The binder covers an exposed strand of its target, a UspA domain protein from Halobacteria, together with the end of a nearby helix and the loop at the N-terminus. This surface mixes hydrophobic side chains with acidic ones and offers backbone groups for hydrogen bonding.

Target sequence: MTDLLQRTLVPVKNSDDAIATCTALADYLDGDTKLVAILHVAEQTEGYMDHASPEALRERANELFALCGKQLDESLPVRTELRFGTDVVEEIAEAAVELDVDAIVFRPCSERRLTDLLSGDAERRLLRNAPCPVVTLSDDGGVSEVSA

Starting binder, a 94-residue minibinder: EITIEGDADGRSITFTIVARGRRGRRRLIRLTFPGNVTLDEALAALRRFLRSRSFRRFLRRLFGRSVRVDVDEFTERRDGGRVIRVATVTLRPR

Predicted complex (target, then binder):
């Protein structure tokens, strides 16, 4: 088994997540990196739908991918992947298998007060059902607790 | 200073790596292996990660200098159903 970070899947949900995760991951990547697959899942659940137009969703995804690219060395083998689905965890797991990654890289949003409120159930489901190791990164230097 | 703690609960194996740099900078890395990975396989993967160029690059950025990673491995049997300590990592100047 090779280094866990040679082929990675990096799910990103929003701009803060994209920047934080890719910034943290960049500290670990070098010329031996084989794949960095940045994945955005456009959720299709009822309720709070981001602009439903497929073109608007693609434009937003492209903005997220550009933010990730700014955090990563341009020499890295970055691939971007936009998927549509109703279950983000399921889409992440499927992409990990299809892209044959060594690990899924996940980082809680730094704006959370104590834990990743956005992904509490999603994180648990991903860790329970992931087809490969999950690497969770934190880059906050211990200042996340000062949100009070 | 780097500490590594393991937790094996029969469904998954998780290693939590806490690295403290200068001026209180703190980084946390958690490696979670799915349930079909044995403890021996997970420990081997952890060992490989700790000796990888990726981890050394991270340490260099955190400490501001090149460091040598010496891994002293030990595995304690479950104390009430969990692994308490996995490895001690020693940092040395190059």
């Amino acid at each position: 088994m090779t280094d866990l970070l040679q082929r990675t899947l990096v799910p990103v949900k929003n701009s803060d997540d994209a920047i934080a995760t890719c910034t943290a991951l960049a500290d670990y990547l070098d010329g031996d990196t084989k794949l960095v697959a940045i994945l955005h899942v456009a959720e299709q659940t009822e309720g709070y739908m981001d602009h439903a137009s497929p073109e608007a969703l693609r434009e937003r995804a492209n903005e997220l991918f550009a933010l990730c690219g700014k955090q990563l060395d341009e020499s890295l083998p970055v691939r971007t992947e936009l998927r549509f689905g109703t279950d983000v965890v399921e889409e992440i797991a499927e992409a990990a298998v299809e892209l044959d990654v060594d690990a899924i890289v996940f980082r809680p949003c730094s704006e959370r007060r104590l834990t990743d409120l956005l992904s509490g159930d999603a994180e648990r489901r991903l860790l329970r059902n992931a087809p490969c190791p999950v690497v969770t990164l934190s880059d906050d230097g211990g200042v996340s607790e000062v949100s009070a | 200073e780097i500490t590594i703690e393991g937790d094996a609960d029969g469904r998954s194996i998780t290693f939590t790596i806490v690295a403290r740099g200068r001026r209180g900078r703190r980084r946390l890395i958690r490696l979670t292996f799915p349930g079909n990975v044995t403890l021996d396989e997970a420990l081997a993967a952890l060992r490989r990660f700790l000796r990888s160029r990726s981890f050394r690059r991270f340490l260099r950025r955190l400490f501001g200098r090149s460091v040598r990673v010496d891994v002293d491995e030990f595995t304690e049997r479950r104390d009430g159903g969990r692994v308490i300590r996995v490895a001690t990592v020693t940092l040395r100047p190059r």

The binder's third strand pairs with the target strand, making backbone hydrogen bonds from binder L28, R30 and T32 to target S138, T136 and V134. The binder's first helix reaches target L5, and its second lies against target D27 and Y28. All structures and outcomes here come from a prediction model, and real binding may differ. Mutations always refer to the binder, and each mutant is compared with the parent, the best design up to that point.

G24K/R26Y/I29T is predicted to bind much worse, and the model cannot place it reliably. In the parent, binder G24 has no steady contact and R26 only grazes target D140 and G141, while I29 rests against target Y28 and L137. A smaller, polar threonine would cover that hydrophobic pair poorly, though the three mutations cannot be judged separately.

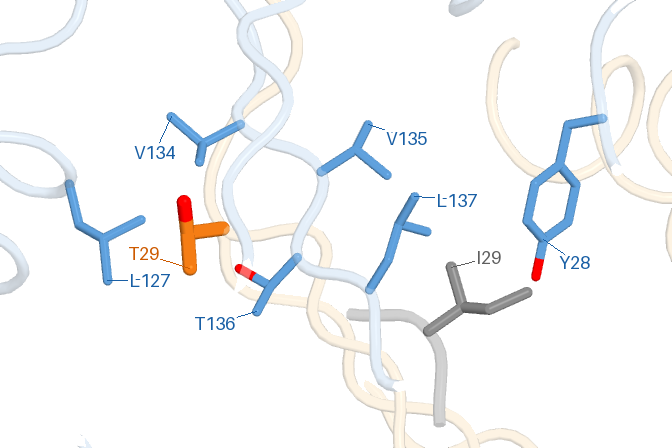
I29T, with the mutant overlaid on the parent's pose, shows the old side chain in gray, the new one in orange and target residues, including Y28 and L137, in blue. In every panel, a dashed line is a polar contact in that particular model; the text follows the consensus of the predictions, so the two can differ.

With R27I/I29Y/R57F, computed binding goes down sharply, leaving no dependable model of the complex. Binder R27 normally forms a salt bridge with target D27, and binder R57 hydrogen-bonds to the backbone of target L29. Neither replacement side chain can do the same, and tyrosine may fit poorly in the space I29 occupies.

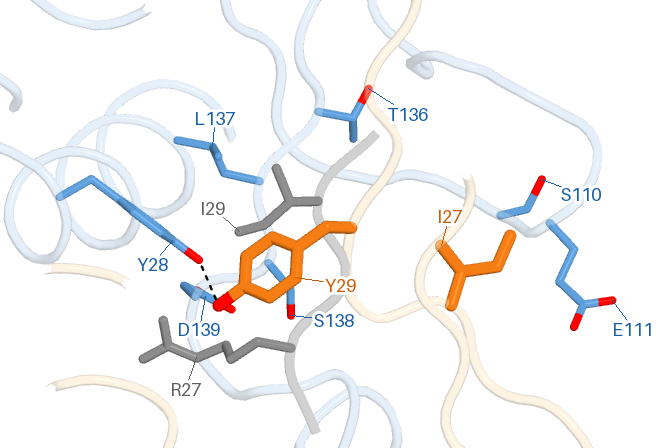
I29Y and R27I are shown near target Y28, L137 and D139.

R30N/R48M/F49E brings a large predicted loss and an uncertain placement. The parent's R30 pairs with target T136 through its backbone, and its R48 hardly reaches the target. Binder F49, in the first helix, touches target L5, so putting a charge beside that leucine is one plausible cost.

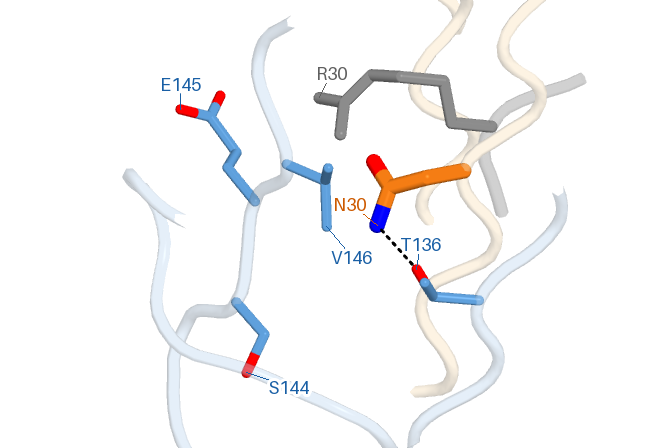
R30N is shown with target T136, S144, E145 and V146.

R26Y/F33I/R61E is predicted to weaken binding greatly, with no trustworthy arrangement of the two chains. In the parent, binder F33 lies against target L4 and P133, and R61 forms a salt bridge with target D27. The mutant trades the ring for a smaller side chain and sets acid against acid, either of which could contribute.

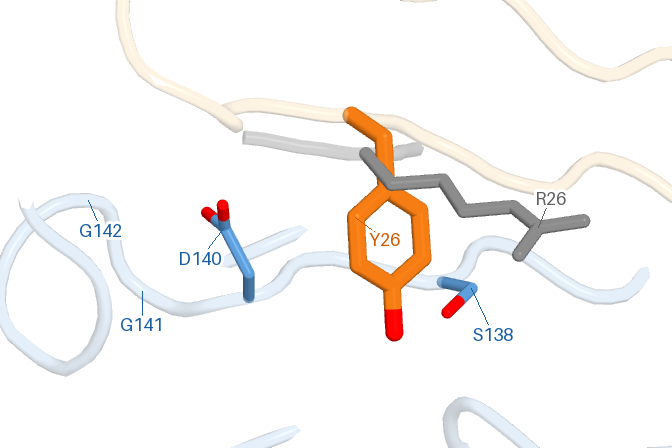
R26Y is shown beside target S138, D140 and G141.

L28R/V69A leaves computed binding about the same, and the parent stays. Binder R28 keeps the leucine's backbone hydrogen bond with target S138 but finds no partner for its charge, and position 69 has no steady contact in either form. Binder R26 gains a backbone hydrogen bond with target D140, without evident benefit.

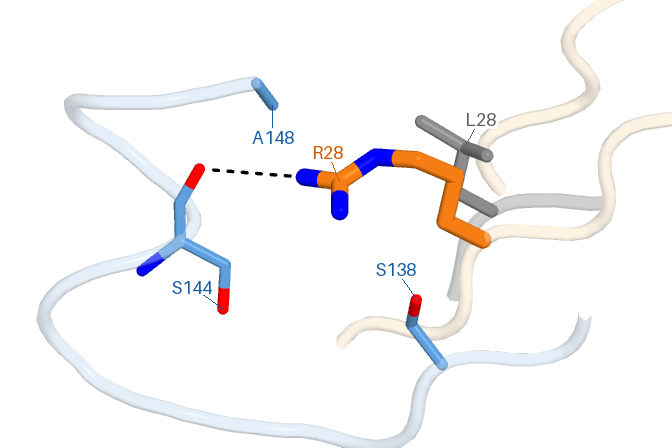
L28R is shown with target S138, S144 and A148.

R30K/S54Y/R61E is predicted to bind worse. Binder K30 preserves the strand pairing. In the second helix, Y54 touches target D3, L5, Y28 and L29, but gives up the serine's hydrogen bonds to target D3 and the Y28 backbone. Binder E61 loses the salt bridge with target D27. The broader contact, even with a new bond from binder R57 to the target D27 backbone, apparently cannot repay those losses.

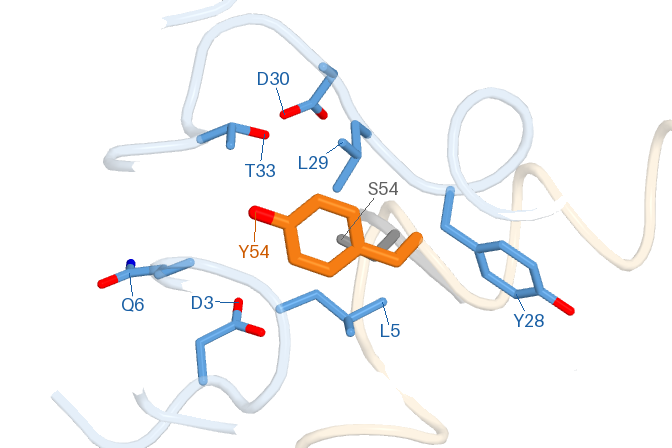
S54Y is shown among target D3, L5, Y28 and L29.

For R27Q/F33Y/P34R, the predicted loss is large and the binder's position is unresolved. Glutamine lacks the charge that binder R27 offers target D27. At the other end of the strand, the mutations add polar groups where binder F33 and P34 meet target L4, C132 and P133, a largely nonpolar patch.

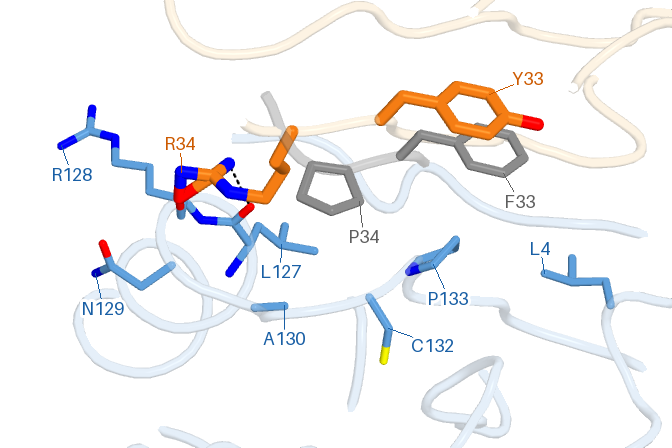
P34R and F33Y are shown near target L4, C132 and P133.

R27M/L31Q/R57S sends computed binding far down, and no reliable complex emerges. Methionine is long like arginine but cannot form a salt bridge with target D27. Glutamine puts an amide where binder L31 meets target L4 and V135, and serine probably falls short of R57's partners around the end of the target helix.

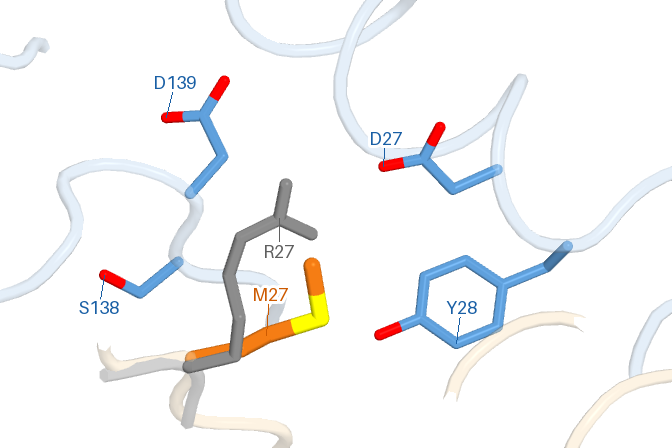
R27M, overlaid on the parent's pose, is shown with target D27, Y28 and D139.

L28M/F49Y is predicted to weaken binding. Binder M28 keeps its backbone bond to target S138 and adds side-chain contact there, while R57 gains a bond to the backbone of target A26. Binder Y49, however, only brushes target D3, L5 and Y28, where phenylalanine sat against L5. The added hydroxyl may suit that hydrophobic spot poorly.

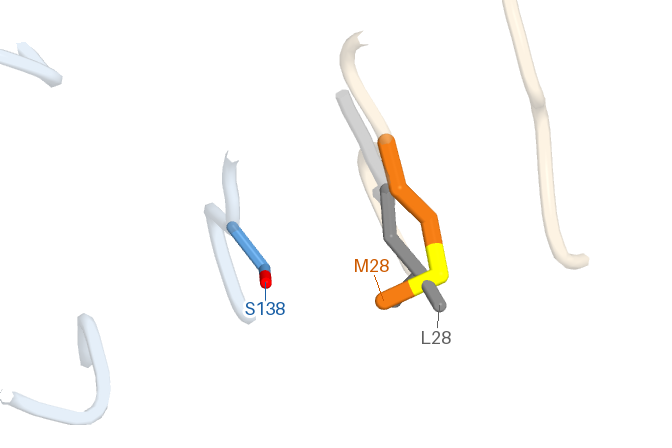
L28M is shown beside target S138.

R26K/R30L makes no appreciable difference to predicted binding and is not kept. Binder K26 stays at the fringe near target D140. Binder L30 retains the backbone bond with target T136 and picks up contact with target L114. Since this bond does not use the side chain, it can survive a complete change of chemistry.

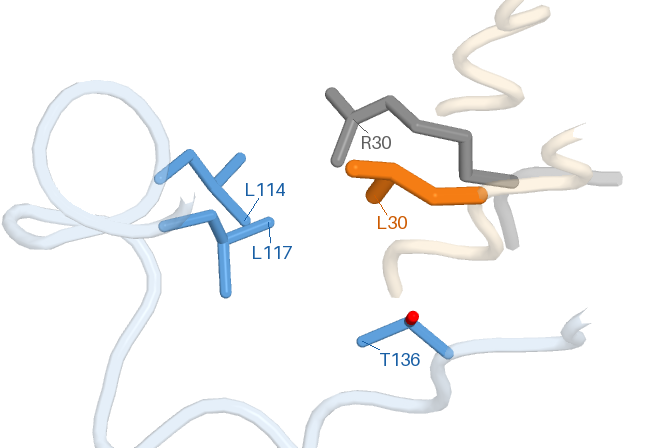
R30L is shown with target L114, L117 and T136.

L28R/F58G is predicted to bind better and becomes the parent. Binder R28 now forms salt bridges with target E111 and D140 while still pairing with S138, and binder R26 engages target D140 through both backbone and charge. Glycine gives up F58's contact with target Y28 and scarcely reaches the helix. L28R brought neither these salt bridges nor a gain alongside V69A, so removing the ring may let the binder settle differently, but neither mutation earns the credit alone.

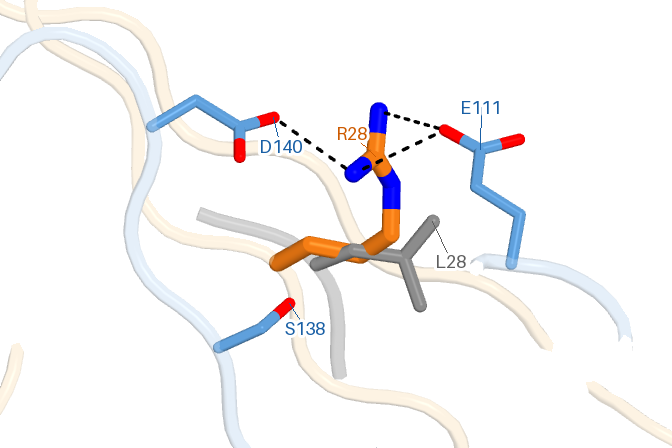
L28R is shown with target E111, S138 and D140.

R25Y/R27Y produces a large predicted loss, and the model no longer settles on a binding mode. Binder R25 only skims target D140 to G142. In the new parent, R27 forms salt bridges with target D27 and D139 and hydrogen-bonds to target Y28. Tyrosine cannot supply that charge, which makes R27Y the likelier cause.

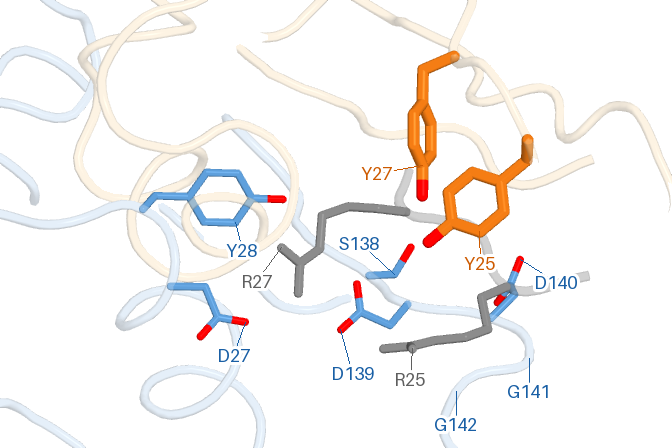
R27Y and R25Y, overlaid on the parent's pose, are shown near target D27, Y28, D139 and D140.

Computed binding goes down with R30K/F49V/R57L. Binder K30 lacks the arginine's hydrogen bond to the backbone of target E111, and the smaller V49 reaches target L4 but no longer L5. Binder L57 still touches target Y28 and D30 but loses the bond to the L29 backbone. Nearby, binder L31 parts from target L4, and R61 exchanges its salt bridge for bonds to the target backbone. The cost may be spread over several of these changes.

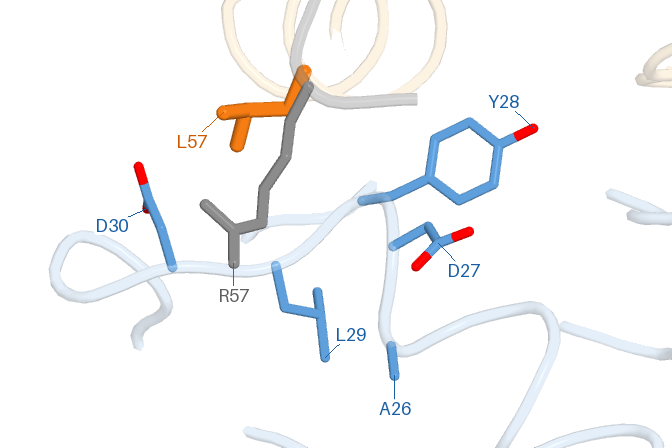
R57L is shown with target D27, Y28, L29 and D30.

R48Q/R57Q is predicted to bind about as well as the parent, which is retained. Binder Q48 loosens the contact with target M1. Binder Q57 keeps only target Y28, dropping the arginine's other contacts and its hydrogen bond. This suggests that R57 is less important than it looks, and that other mutations may account for the earlier losses in which it was replaced.

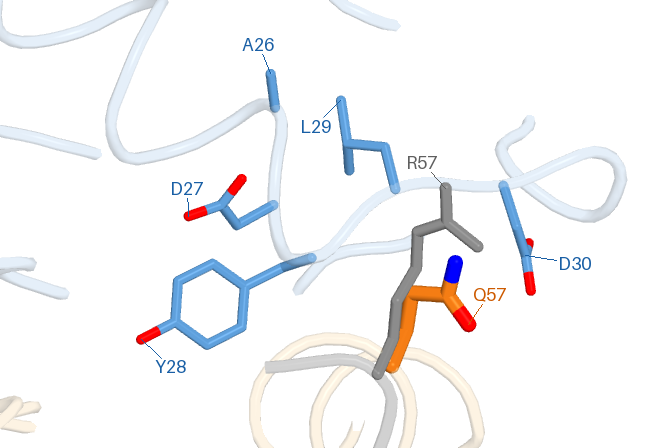
R57Q is shown beside target D27, Y28, L29 and D30.

E5T/R85I/R94Q gives a predicted gain, and all three mutations are carried forward. These positions, in the binder's first strand, fifth strand and C-terminus, make no steady target contact before or after, so the contacts do not explain the result. Threonine and isoleucine both favor strands and might steady the binder's fold.

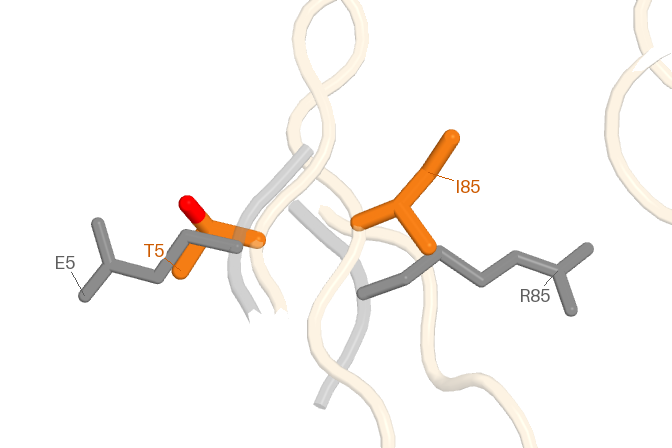
E5T and R85I are shown with no target residue close enough to draw.

R27I/L31M/R53K is predicted to bind far worse, with no credible placement on the target. Isoleucine removes binder R27's salt bridges with target D27 and D139. The other mutations are more conservative, though methionine changes the shape presented to target L4 and V135, and lysine may not reproduce binder R53's salt bridges with target D30 and D32.

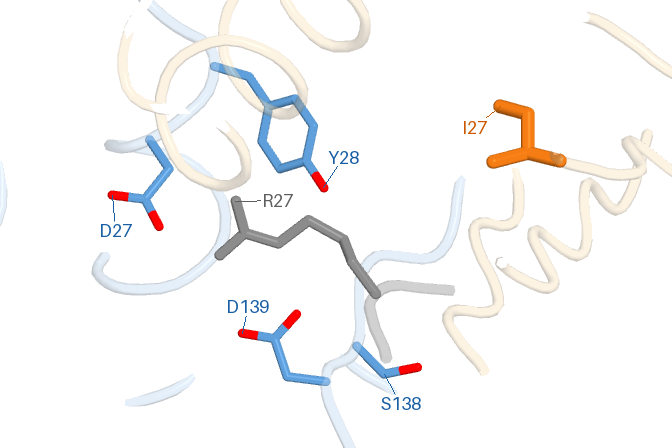
R27I, overlaid on the parent's pose, is shown near target D27, Y28 and D139.

E1S/T32I/T75I is predicted to strengthen binding and becomes the parent. Binder I32 keeps the threonine's backbone bond with target V134 and its contact with target L127, and adds side-chain contact with V134. Isoleucine is branched like threonine but has no hydroxyl, which suits these nonpolar neighbors. Binder R11 also no longer sits close to the like charge of target R128. Positions 1 and 75 make no steady contact, so T32I offers the most direct explanation, although it is not tested alone.

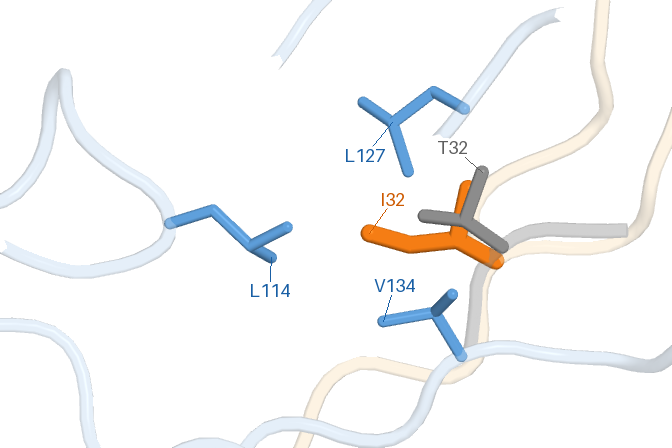
T32I is shown with target L114, L127 and V134.

With I29M/F33I, computed binding goes down steeply. Binder M29 still touches target Y28 and L137, and I33 still touches target P133. Between them, however, binder L31 loses target V135, and binder R11 is again close to target R128. Binder R30 gains hydrogen bonds, so the contacts only partly explain a loss this large. The shapes of these hydrophobic side chains may matter as much as their chemistry.

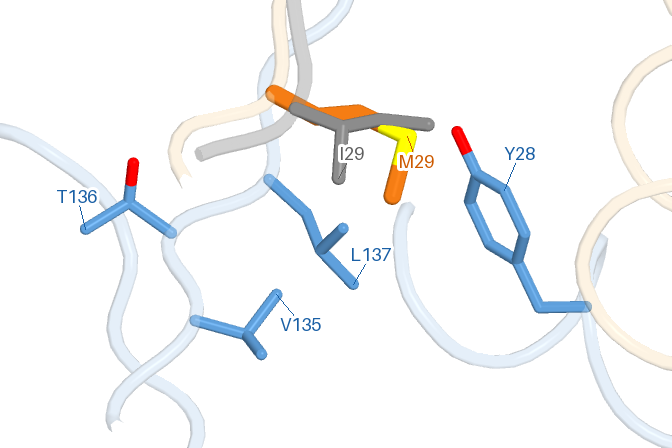
I29M is shown among target Y28, V135 and L137.

The best design overall is the parent reached with E1S/T32I/T75I. It carries E1S/E5T/L28R/T32I/F58G/T75I/R85I/R94Q, has a confidently modelled interface, and is predicted to bind far better than the starting binder.

Final binder: SITITGDADGRSITFTIVARGRRGRRRRIRLIFPGNVTLDEALAALRRFLRSRSFRRGLRRLFGRSVRVDVDEFIERRDGGRVIIVATVTLRPQ

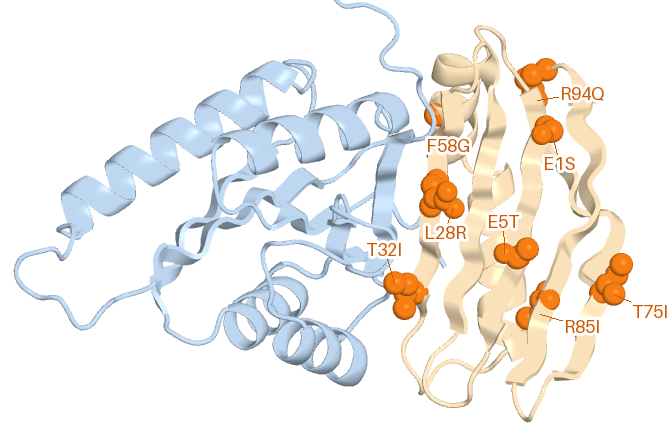
The final complex is shown with the target in pale blue, the binder in pale orange and the side chains that differ from the start as orange spheres.

The predictions favor a binder strand that pairs with the target backbone at V134, T136, S138 and D140, with side chains that match the surface along the way. At the acidic end they favor positive charge: binder R26 and R28 meet target D140, and binder R27 bridges target D27 and D139. Further along they favor hydrophobic side chains: binder I29 against target Y28 and L137, L31 against L4 and V135, I32 against L127 and V134, and F33 and P34 against P133 and C132.

From the binder's helices, the favored arrangement places F49 on target L4 and L5, a small hydrogen-bonding S54 by target D3 and Y28, and R53 and R61 by target D30, D32 and D27. Glycine at binder position 58 is favored in combination with R28, while positions 30, 48 and 57 each tolerate at least one substitution.

The changes to avoid are those that remove the charge of binder R27, alter binder I29, L31 or F33, shrink F49 or make it polar, or put an acid opposite target D27. Every mutant that changes binder position 27, 29, 31 or 33 is predicted to bind far worse, although each of those mutations comes with others, so its own cost remains an inference.